Q: The target is a phage transcriptional activator of the RinA family from Garciella nitratireducens, possibly one domain of it, with this sequence: MNNMYKKTIRLLGDYNAMKAHIQKLKRDIENIDYIGVSASSTEDTVSKTNKFYSAVENEVVDREKFVENTTKEIKRLELEVKNIDEAYKILSDKEKKVIKLKYFETNNNEWFKIAWKVGYSEQHCRRIRNHAVKKMEKVIFGK
The starting binder is an antibody Fv, a heavy and a light variable domain: VH: QVQLVQSGAEVKKPGASVKVSCETSGYTLRNFLISWVRQAPGHGLEWMGWINFKSGTTNYAQKLQGRVTMTTDTSTSTAYMELRSLRSDDTAVYYCARNNIITGTMKYWGQGTLVTVSS VL: DIQMTQSPSSVSASVGDRVTITCRASQGVGYFLAWFQHKPGKAPKLLIYAAALLHSGVPSRFSGSGSGTDFTLTISSLQPEDFATYYCQQNRQLPLTFGQGTRLEIK

In silico complex, binder last:
């Protein structure tokens, strides 16, 4: 069992957490209200606009760093989720159902429940999952 | 849901003043920034300034400095923009919008108020 | 003040076309760039914030890219409701400034 197969399993297990984290990061950036943003300064007679942002440079610098880092992390997570979604699309119908029930639904990852829903033995469902993960590994990590 | 509801259209003569209101409602936090943006016929959007709703701290576009006053009344959850010494080129639709302080984006907008300045 | 220059000023296109609008800042604005859609008689509508983040409820055919001084709004397959004027806006520093707008018309 290779390192990329195990990494694929880990990514599938993290799928819902990554989607939830994206939404949390978006809420952080979209819904934060800040009371103390920028008072004008009378010290810079050359350009009030430039001195205004200079008097708030720590806030502007901190704001700029926060927005940049948060945007980059959102885009990184979105790419990982997209790669999983695209790999999922190439699966057979029975493979899709097993993967969805095991990894994408929030409260139904026991093999006996999955087996009951799809009409196969637990062992057969595990074989289907293993084959699906190998296919997905090639899409996500293959060259 | 955040809503911004503005006062109705106004017709003014040159030299007069106008005061446009912007009432916030819904699930709005009590402290936020309100921007005022206008659009003259055939022109683009122009930022006029903003006000910190709770503290009353303002920043005006330099072009309008001395002619504009922005205020708030926290008891009625209403922001106001007054523009004085009106000229015909102040004819525009005036919008209020709530700024996200971190990104600076205007996520929520009022419906707009037409102000016509004519002889 | 940071001047925002959009290109083109207007574009004529058909439903299903891919349209690209560019926005250039006179000095660096980092990721502090928003895109708005504006239709006559309606308030402007936020499409993209932080240069590349799609606002909630905006169709995925809209995308934004760029940082610093050069930014792009792309509509991958035009729909009838997309005919409007589009504005970029920098929000890194005061005064907040808009591009002059790009009018997107049906061909």
């Amino acid at each position: 069992m290779n390192n990329m197969y195990k990494k694929t399993i880990r990514l599938l297990g993290d799928y819902n957490a990554m989607k939830a984290h994206i939404q949390k990061l978006k809420r952080d950036i979209e819904n934060i209200d800040y009371i103390g943003v920028s008072a004008s300064s009378t010290e810079d007679t050359v350009s009030k606009t430039n001195k205004f942002y200079s008097a708030v440079e720590n806030e502007v610098v901190d704001r700029e760093k926060f927005v940049e880092n948060t945007t980059k992390e959102i885009k990184r997570l979105e790419l990982e989720v997209k790669n999983i979604d695209e790999a999922y699309k190439i699966l057979s119908d029975k493979e899709k159902k097993v993967i969805k029930l095991k990894y994408f639904e929030t409260n139904n990852n026991e093999w006996f429940k999955i087996a009951w829903k799809v009409g196969y033995s637990e062992q057969h469902c595990r074989r289907i999952r293993n084959h699906a993960v190998k296919k997905m590994e090639k899409v996500i990590f293959g060259k | 849901q955040v809503q911004l509801v503005q006062s109705g259209a106004e017709v003014k003569k040159p030299g007069a003043s106008v005061k446009v209101s912007c009432e916030t409602s819904g699930y709005t936090l009590r402290n936020f920034l309100i921007s005022w943006v206008r659009q003259a016929p055939g022109h683009g959007l122009e930022w006029m300034g903003w006000i910190n709703f709770k503290s009353g701290t303002t920043n005006y576009a330099q072009k309008l400095q001395g002619r504009v006053t922005m205020t708030t009344d926290t008891s009625t959850s209403t922001a106001y923009m007054e523009l004085r010494s009106l000229r015909s080129d102040d004819t525009a639709v005036y919008y209020c919008a709530r700024n996200n302080i971190i990104t600076g984006t205007m996520k929520y907008w009022g419906q707009g108020t037409l102000v016509t300045v004519s002889s | 003040d940071i001047q925002m220059t959009q290109s083109p000023s207007s574009v004529s296109a058909s439903v299903g076309d891919r349209v690209t609008i560019t926005c250039r800042a006179s000095q660096g604005v980092g990721y502090f760039l928003a895109w708005f859609q504006h239709k006559p008689g309606k308030a402007p509508k936020l499409l993209i914030y932080a240069a590349a983040l799609l606002h909630s409820g905006v169709p995925s055919r809209f995308s934004g890219s760029g940082s610093g001084t050069d930014f792009t709004l792309t509509i991958s397959s035009l729909q009838p409701e997309d005919f409007a004027t589009y504005y970029c806006q920098q929000n890194r520093q005061l005064p907040l400034t808009f591009g002059q707008g790009t009018r997107l018309e049906i061909k």
How does it sit on the target?

A: Everything here, structures and outcomes alike, is computed rather than measured, so whether any of these designs really binds is unknown. Residues are numbered sequentially along each chain. In the model, heavy CDR-H3 reaches the target's Glu30 to Tyr34 stretch: the side chain of heavy Asn100 hydrogen-bonds to the backbone of Glu30, heavy Arg98 and Lys107 form salt bridges with Asp33 and Glu30, and heavy Ile102 rests on Ile32 and Phe66. The light chain covers the target helix from Arg63 to Ile74, using Tyr31, Phe32, Leu53 and Arg92, while light Tyr49 reaches back to Ile29 and Glu30.

Q: The first round pairs two substitutions, heavy Phe32 to Tyr in CDR-H1 and light Tyr31 to Lys in CDR-L1. What happens?

A: The pair is expected to be a weaker binder, so the starting design remains the current lead. Heavy Phe32 has no steady target contact, whereas light Tyr31 lies against the target's Glu68 and Thr71. Lysine could attract Glu68 but gives up the aromatic ring, which may be the greater loss. The variant's own pose is too uncertain to read, and the two changes can't be separated.

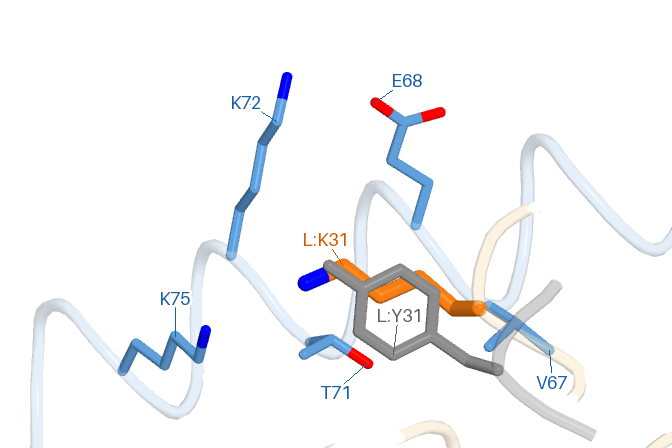
Light Tyr31 (gray) and its replacement Lys31 (orange) are shown near the target's Val67, Glu68, Thr71, Lys72 and Lys75 (blue). Each close-up shows one of several predicted models, with close polar atoms joined by dashes; the discussion ignores those that don't recur across predictions.

Q: Next is heavy Asn59 to Tyr, in CDR-H2. Does a large aromatic help there?

A: It scores below the current lead, which stays. Heavy Asn59 only grazes the target's Phe52, so little contact was at stake, and no dependable pose shows where the tyrosine goes. The contacts don't explain the result.

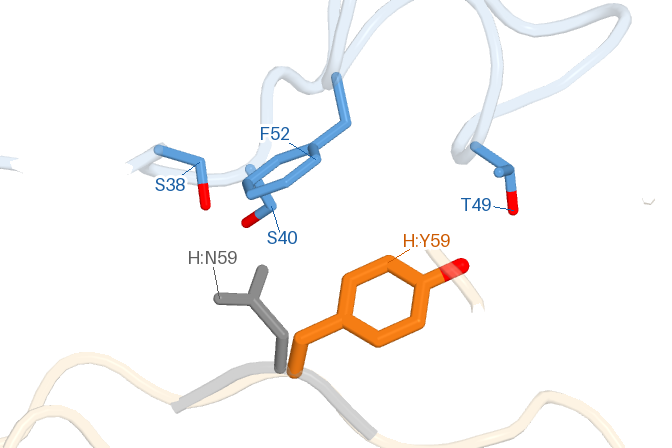
Heavy Asn59 to Tyr is laid onto the earlier design's pose, with the target's Ser38, Ser40, Thr49 and Phe52.

Q: What about light Tyr49 to Lys, in the framework?

A: The substitution is strongly disfavored by the calculation, and the current lead is kept. Light Tyr49 rests on the target's Ile29 and Glu30 and also hydrogen-bonds to Glu30. Lysine's charge could suit Glu30, but it has no ring to cover Ile29, a plausible reason for the large drop. The new contacts can't be read with confidence.

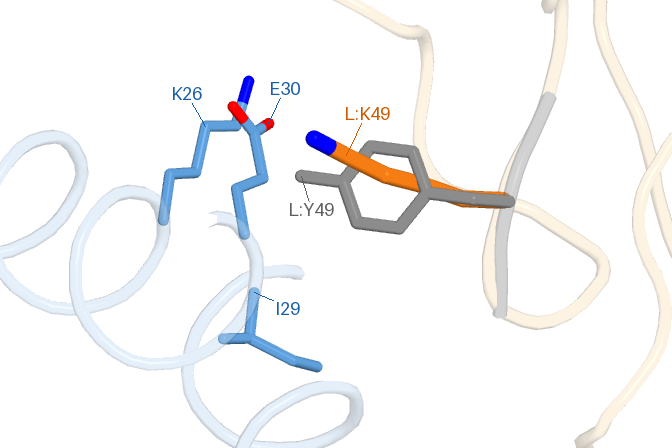
Light Tyr49 to Lys is laid onto the earlier design's pose, beside the target's Lys26, Ile29 and Glu30.

Q: And light Phe32 to Glu, in CDR-L1?

A: A far weaker binder is expected, so nothing is carried forward. Light Phe32 sits against the target's Arg63, Glu64 and Val67. Glutamate replaces a greasy ring with a negative charge, probably unwelcome beside Val67 and Glu64 even with Arg63 close by. The model doesn't settle on a clear position for it.

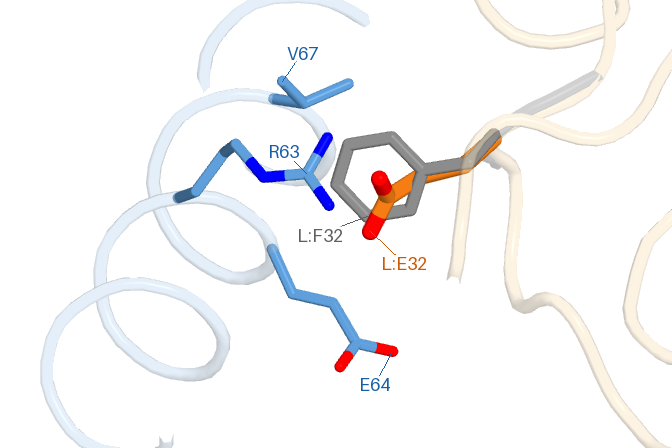
Light Phe32 to Glu is laid onto the earlier design's pose, next to the target's Arg63, Glu64 and Val67.

Q: The next round changes two neighbours in CDR-L1, light Gly30 to Ser and light Tyr31 to Gln. How does that fare?

A: The modelled interaction gets weaker, and the current lead is unchanged. Light Gly30 makes no steady contact, while light Tyr31 covers the target's Glu68 and Thr71. Glutamine is polar and lacks the ring, which may cost packing there. Still, the two substitutions come together, and neither yields a trustworthy new contact.

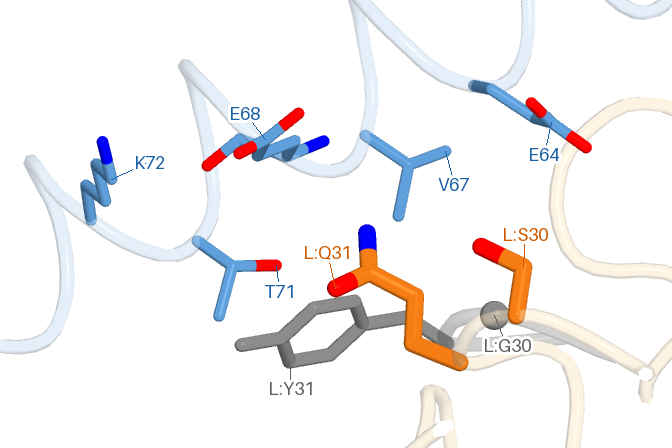
Light Tyr31 to Gln and light Gly30 to Ser are shown with the target's Glu64, Val67, Glu68, Thr71 and Lys72.

Q: Turning to CDR-H3, what does heavy Thr103 to Asn do?

A: The modelled interface deteriorates, so threonine stays. Heavy Thr103 touches the target's Ile29 in the current lead. Asparagine trades threonine's methyl group for a more polar amide, which probably suits isoleucine less. Its own placement is unresolved.

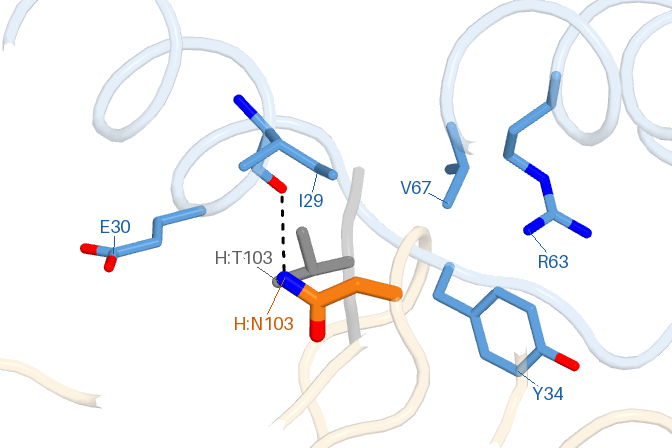
Heavy Thr103 to Asn is shown near the target's Ile29, Glu30, Tyr34, Arg63 and Val67.

Q: Heavy Ile102 to Leu, also in CDR-H3, is a small change. Is it tolerated?

A: No, it scores below the current lead, which is retained. Heavy Ile102 packs against the target's Ile32 and Phe66, and its backbone hydrogen-bonds to Arg63. Leucine is equally greasy but branches differently, so shape may matter here. That is tentative, since the variant's contacts are not reliably modelled.

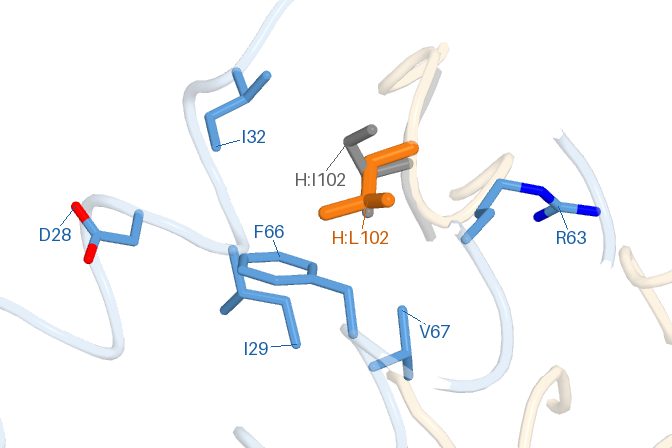
Heavy Ile102 to Leu is laid onto the earlier design's pose, with the target's Asp28, Ile29, Ile32, Arg63, Phe66 and Val67.

Q: Heavy Gly104 to Gln puts a side chain where CDR-H3 has none. What is the effect?

A: It is expected to be a weaker binder, and glycine is kept. Heavy Gly104 makes only slight contact with the target's Arg63. Glutamine adds length and polarity but no charge to pair with the arginine, which may be why it gains nothing. No confident contact appears for it.

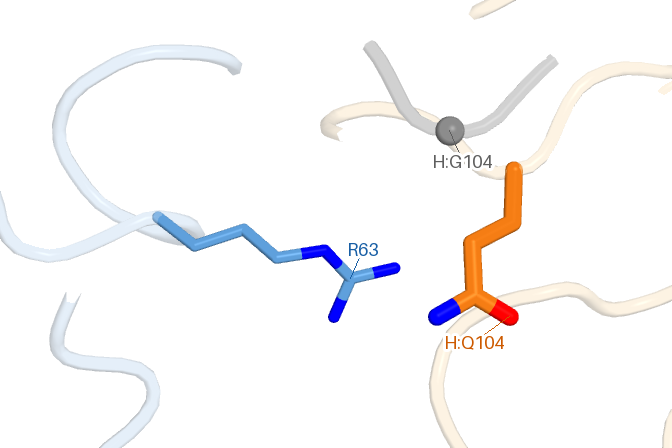
Heavy Gly104 to Gln is shown beside the target's Arg63.

Q: Light Tyr49 comes up again, this time to Thr. Does a small, uncharged residue do better than lysine?

A: It is still disfavored by the calculation, though the drop is not as large as with lysine. The current lead stands. Threonine can hydrogen-bond, but it is too small to replace the tyrosine ring over the target's Ile29 and Glu30. With both replacements falling short, the ring seems to matter, although threonine's pose is also unclear.

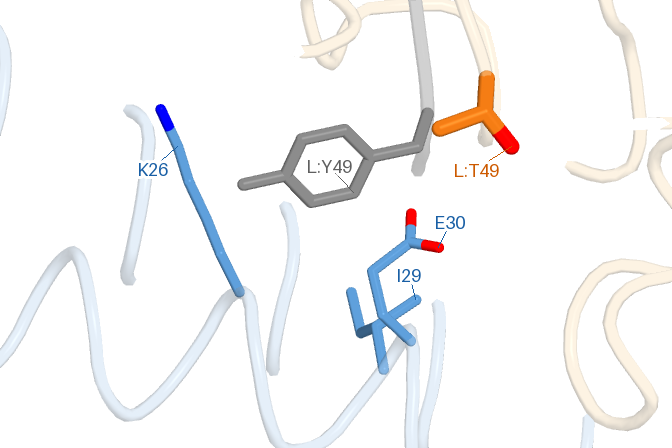
Light Tyr49 to Thr is shown with the target's Lys26, Ile29 and Glu30.

Q: In CDR-L3, what follows from light Asn91 to Asp?

A: The modelled interaction weakens, so asparagine remains. Light Asn91 meets the target's Arg63 through a backbone hydrogen bond, which aspartate could in principle also make. The contacts therefore don't explain the loss, and the variant's pose is too unsure to help.

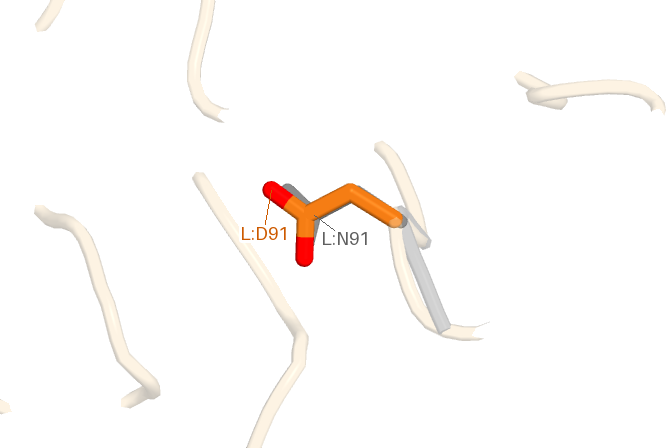
Light Asn91 to Asp is laid onto the earlier design's pose, with no target residue close enough to be drawn.

Q: Back to heavy Ile102, now to Glu. How does a charge behave there?

A: The modelled interface deteriorates badly, and isoleucine is kept. In the current lead this side chain lies against the target's Ile32 and Phe66, both nonpolar. Burying a negative charge against them is likely costly, and the drop is larger than with leucine. Where the glutamate settles is not predicted with confidence.

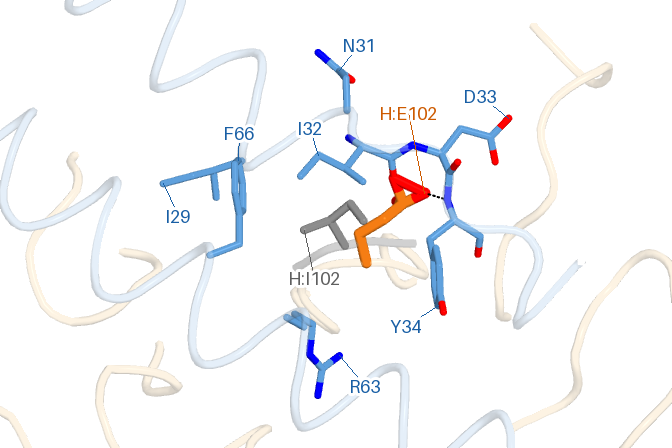
Heavy Ile102 to Glu is shown near the target's Ile29, Asn31, Ile32, Asp33, Tyr34, Arg63 and Phe66.

Q: Heavy Gly104 returns too, this time to Tyr. What changes?

A: This one is expected to be a stronger binder and becomes the current lead, carrying heavy Tyr104 forward. Where glycine barely met the target's Arg63, tyrosine now packs against it; an aromatic ring can stack on an arginine side chain, which glutamine cannot match. The pose also shifts: light Tyr31 gains contact with Lys72, and light Arg92 with Glu64, so the new ring may not account for everything.

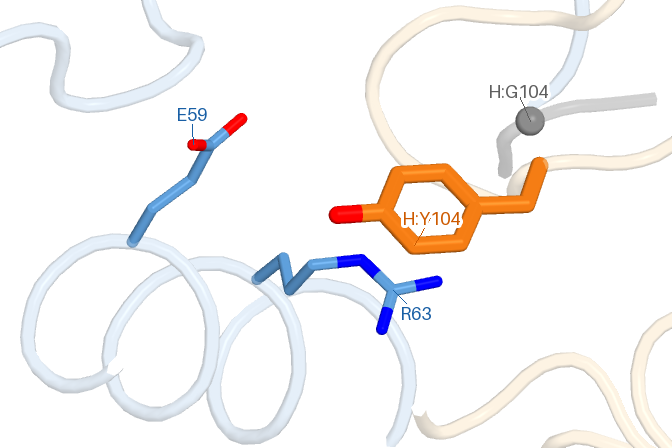
Heavy Gly104 to Tyr is shown with the target's Glu59 and Arg63.

Q: Starting from that lead, the next round joins light Tyr31 to Phe in CDR-L1 with light Ala52 to Leu in CDR-L2. What is the result?

A: The pair scores above the current lead and replaces it, so both substitutions are kept. Light Phe31 still lies on the target's Glu68 and Lys72, though it lets go of Thr71. Light Leu52 picks up Thr71 while keeping alanine's contact with Lys75, and its larger nonpolar side chain probably helps. Heavy Ile102 loses its packing on Arg63. Which substitution deserves the credit is not resolved.

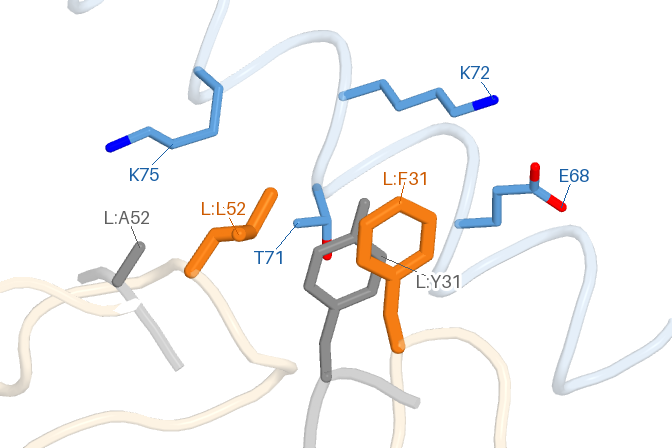
Light Tyr31 to Phe and light Ala52 to Leu are shown with the target's Glu68, Thr71, Lys72 and Lys75.

Q: Now light Phe32 to Leu, at the position where glutamate was tried earlier. How does it compare?

A: It is favored by the calculation and becomes the current lead. Light Leu32 keeps the same three target neighbours, Arg63, Glu64 and Val67, so the site seems to accept a nonpolar side chain without needing a ring. Around it, the backbone of light Gly30 gains a hydrogen bond to Glu64 and light Phe31 regains Thr71, while heavy Ile102 loses Ile32. Those nearby gains may contribute.

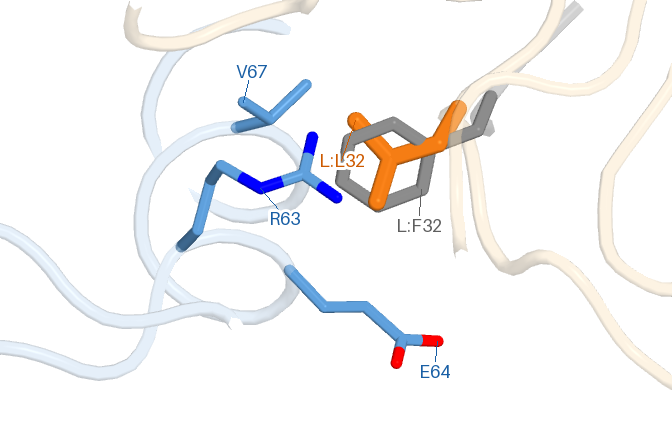
Light Phe32 to Leu is shown with the target's Arg63, Glu64 and Val67.

Q: Which design finishes as the overall best?

A: It is this last one, with heavy Tyr104 and light Phe31, Leu32 and Leu52. It is predicted to be a far stronger binder than the start, and its modelled interface is moderately confident. Its heavy and light sequences are: VH: QVQLVQSGAEVKKPGASVKVSCETSGYTLRNFLISWVRQAPGHGLEWMGWINFKSGTTNYAQKLQGRVTMTTDTSTSTAYMELRSLRSDDTAVYYCARNNIITYTMKYWGQGTLVTVSS VL: DIQMTQSPSSVSASVGDRVTITCRASQGVGFLLAWFQHKPGKAPKLLIYAALLLHSGVPSRFSGSGSGTDFTLTISSLQPEDFATYYCQQNRQLPLTFGQGTRLEIK

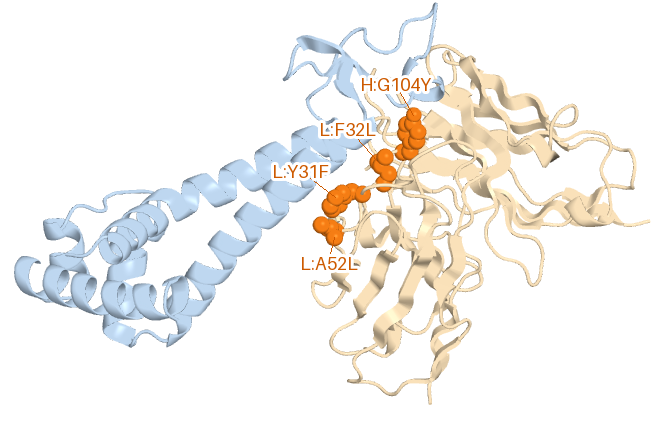
The final complex shows the target in pale blue and the binder in pale orange, with side chains that differ from the start as orange spheres.

Q: So what does this target want from a binder?

A: The predictions favor a mostly nonpolar and aromatic surface over the target's Arg63 to Lys75 helix, with polar contacts at its edges. At heavy 104, tyrosine suits Arg63, and glutamine does not. Light 32 should be nonpolar: leucine scores above phenylalanine, and glutamate does very badly. Light 31 appears to prefer an aromatic residue over lysine or glutamine, and light 52 a larger nonpolar one, but every test of these two positions came paired with another substitution.

Around the target's Ile29 to Tyr34, the predictions favor keeping heavy Ile102, since leucine is worse and glutamate far worse. They also favor heavy Thr103 over asparagine, and light Tyr49, whose ring and hydrogen bond to Glu30 neither lysine nor threonine replaces. Light Asn91 is best left alone, though the reason is unclear. Light Arg92, never varied, is modelled in a salt bridge with Glu64. Above all, avoid placing a negative charge at heavy 102 or light 32, and don't expect a charge that could pair with a nearby target residue to make up for lost packing.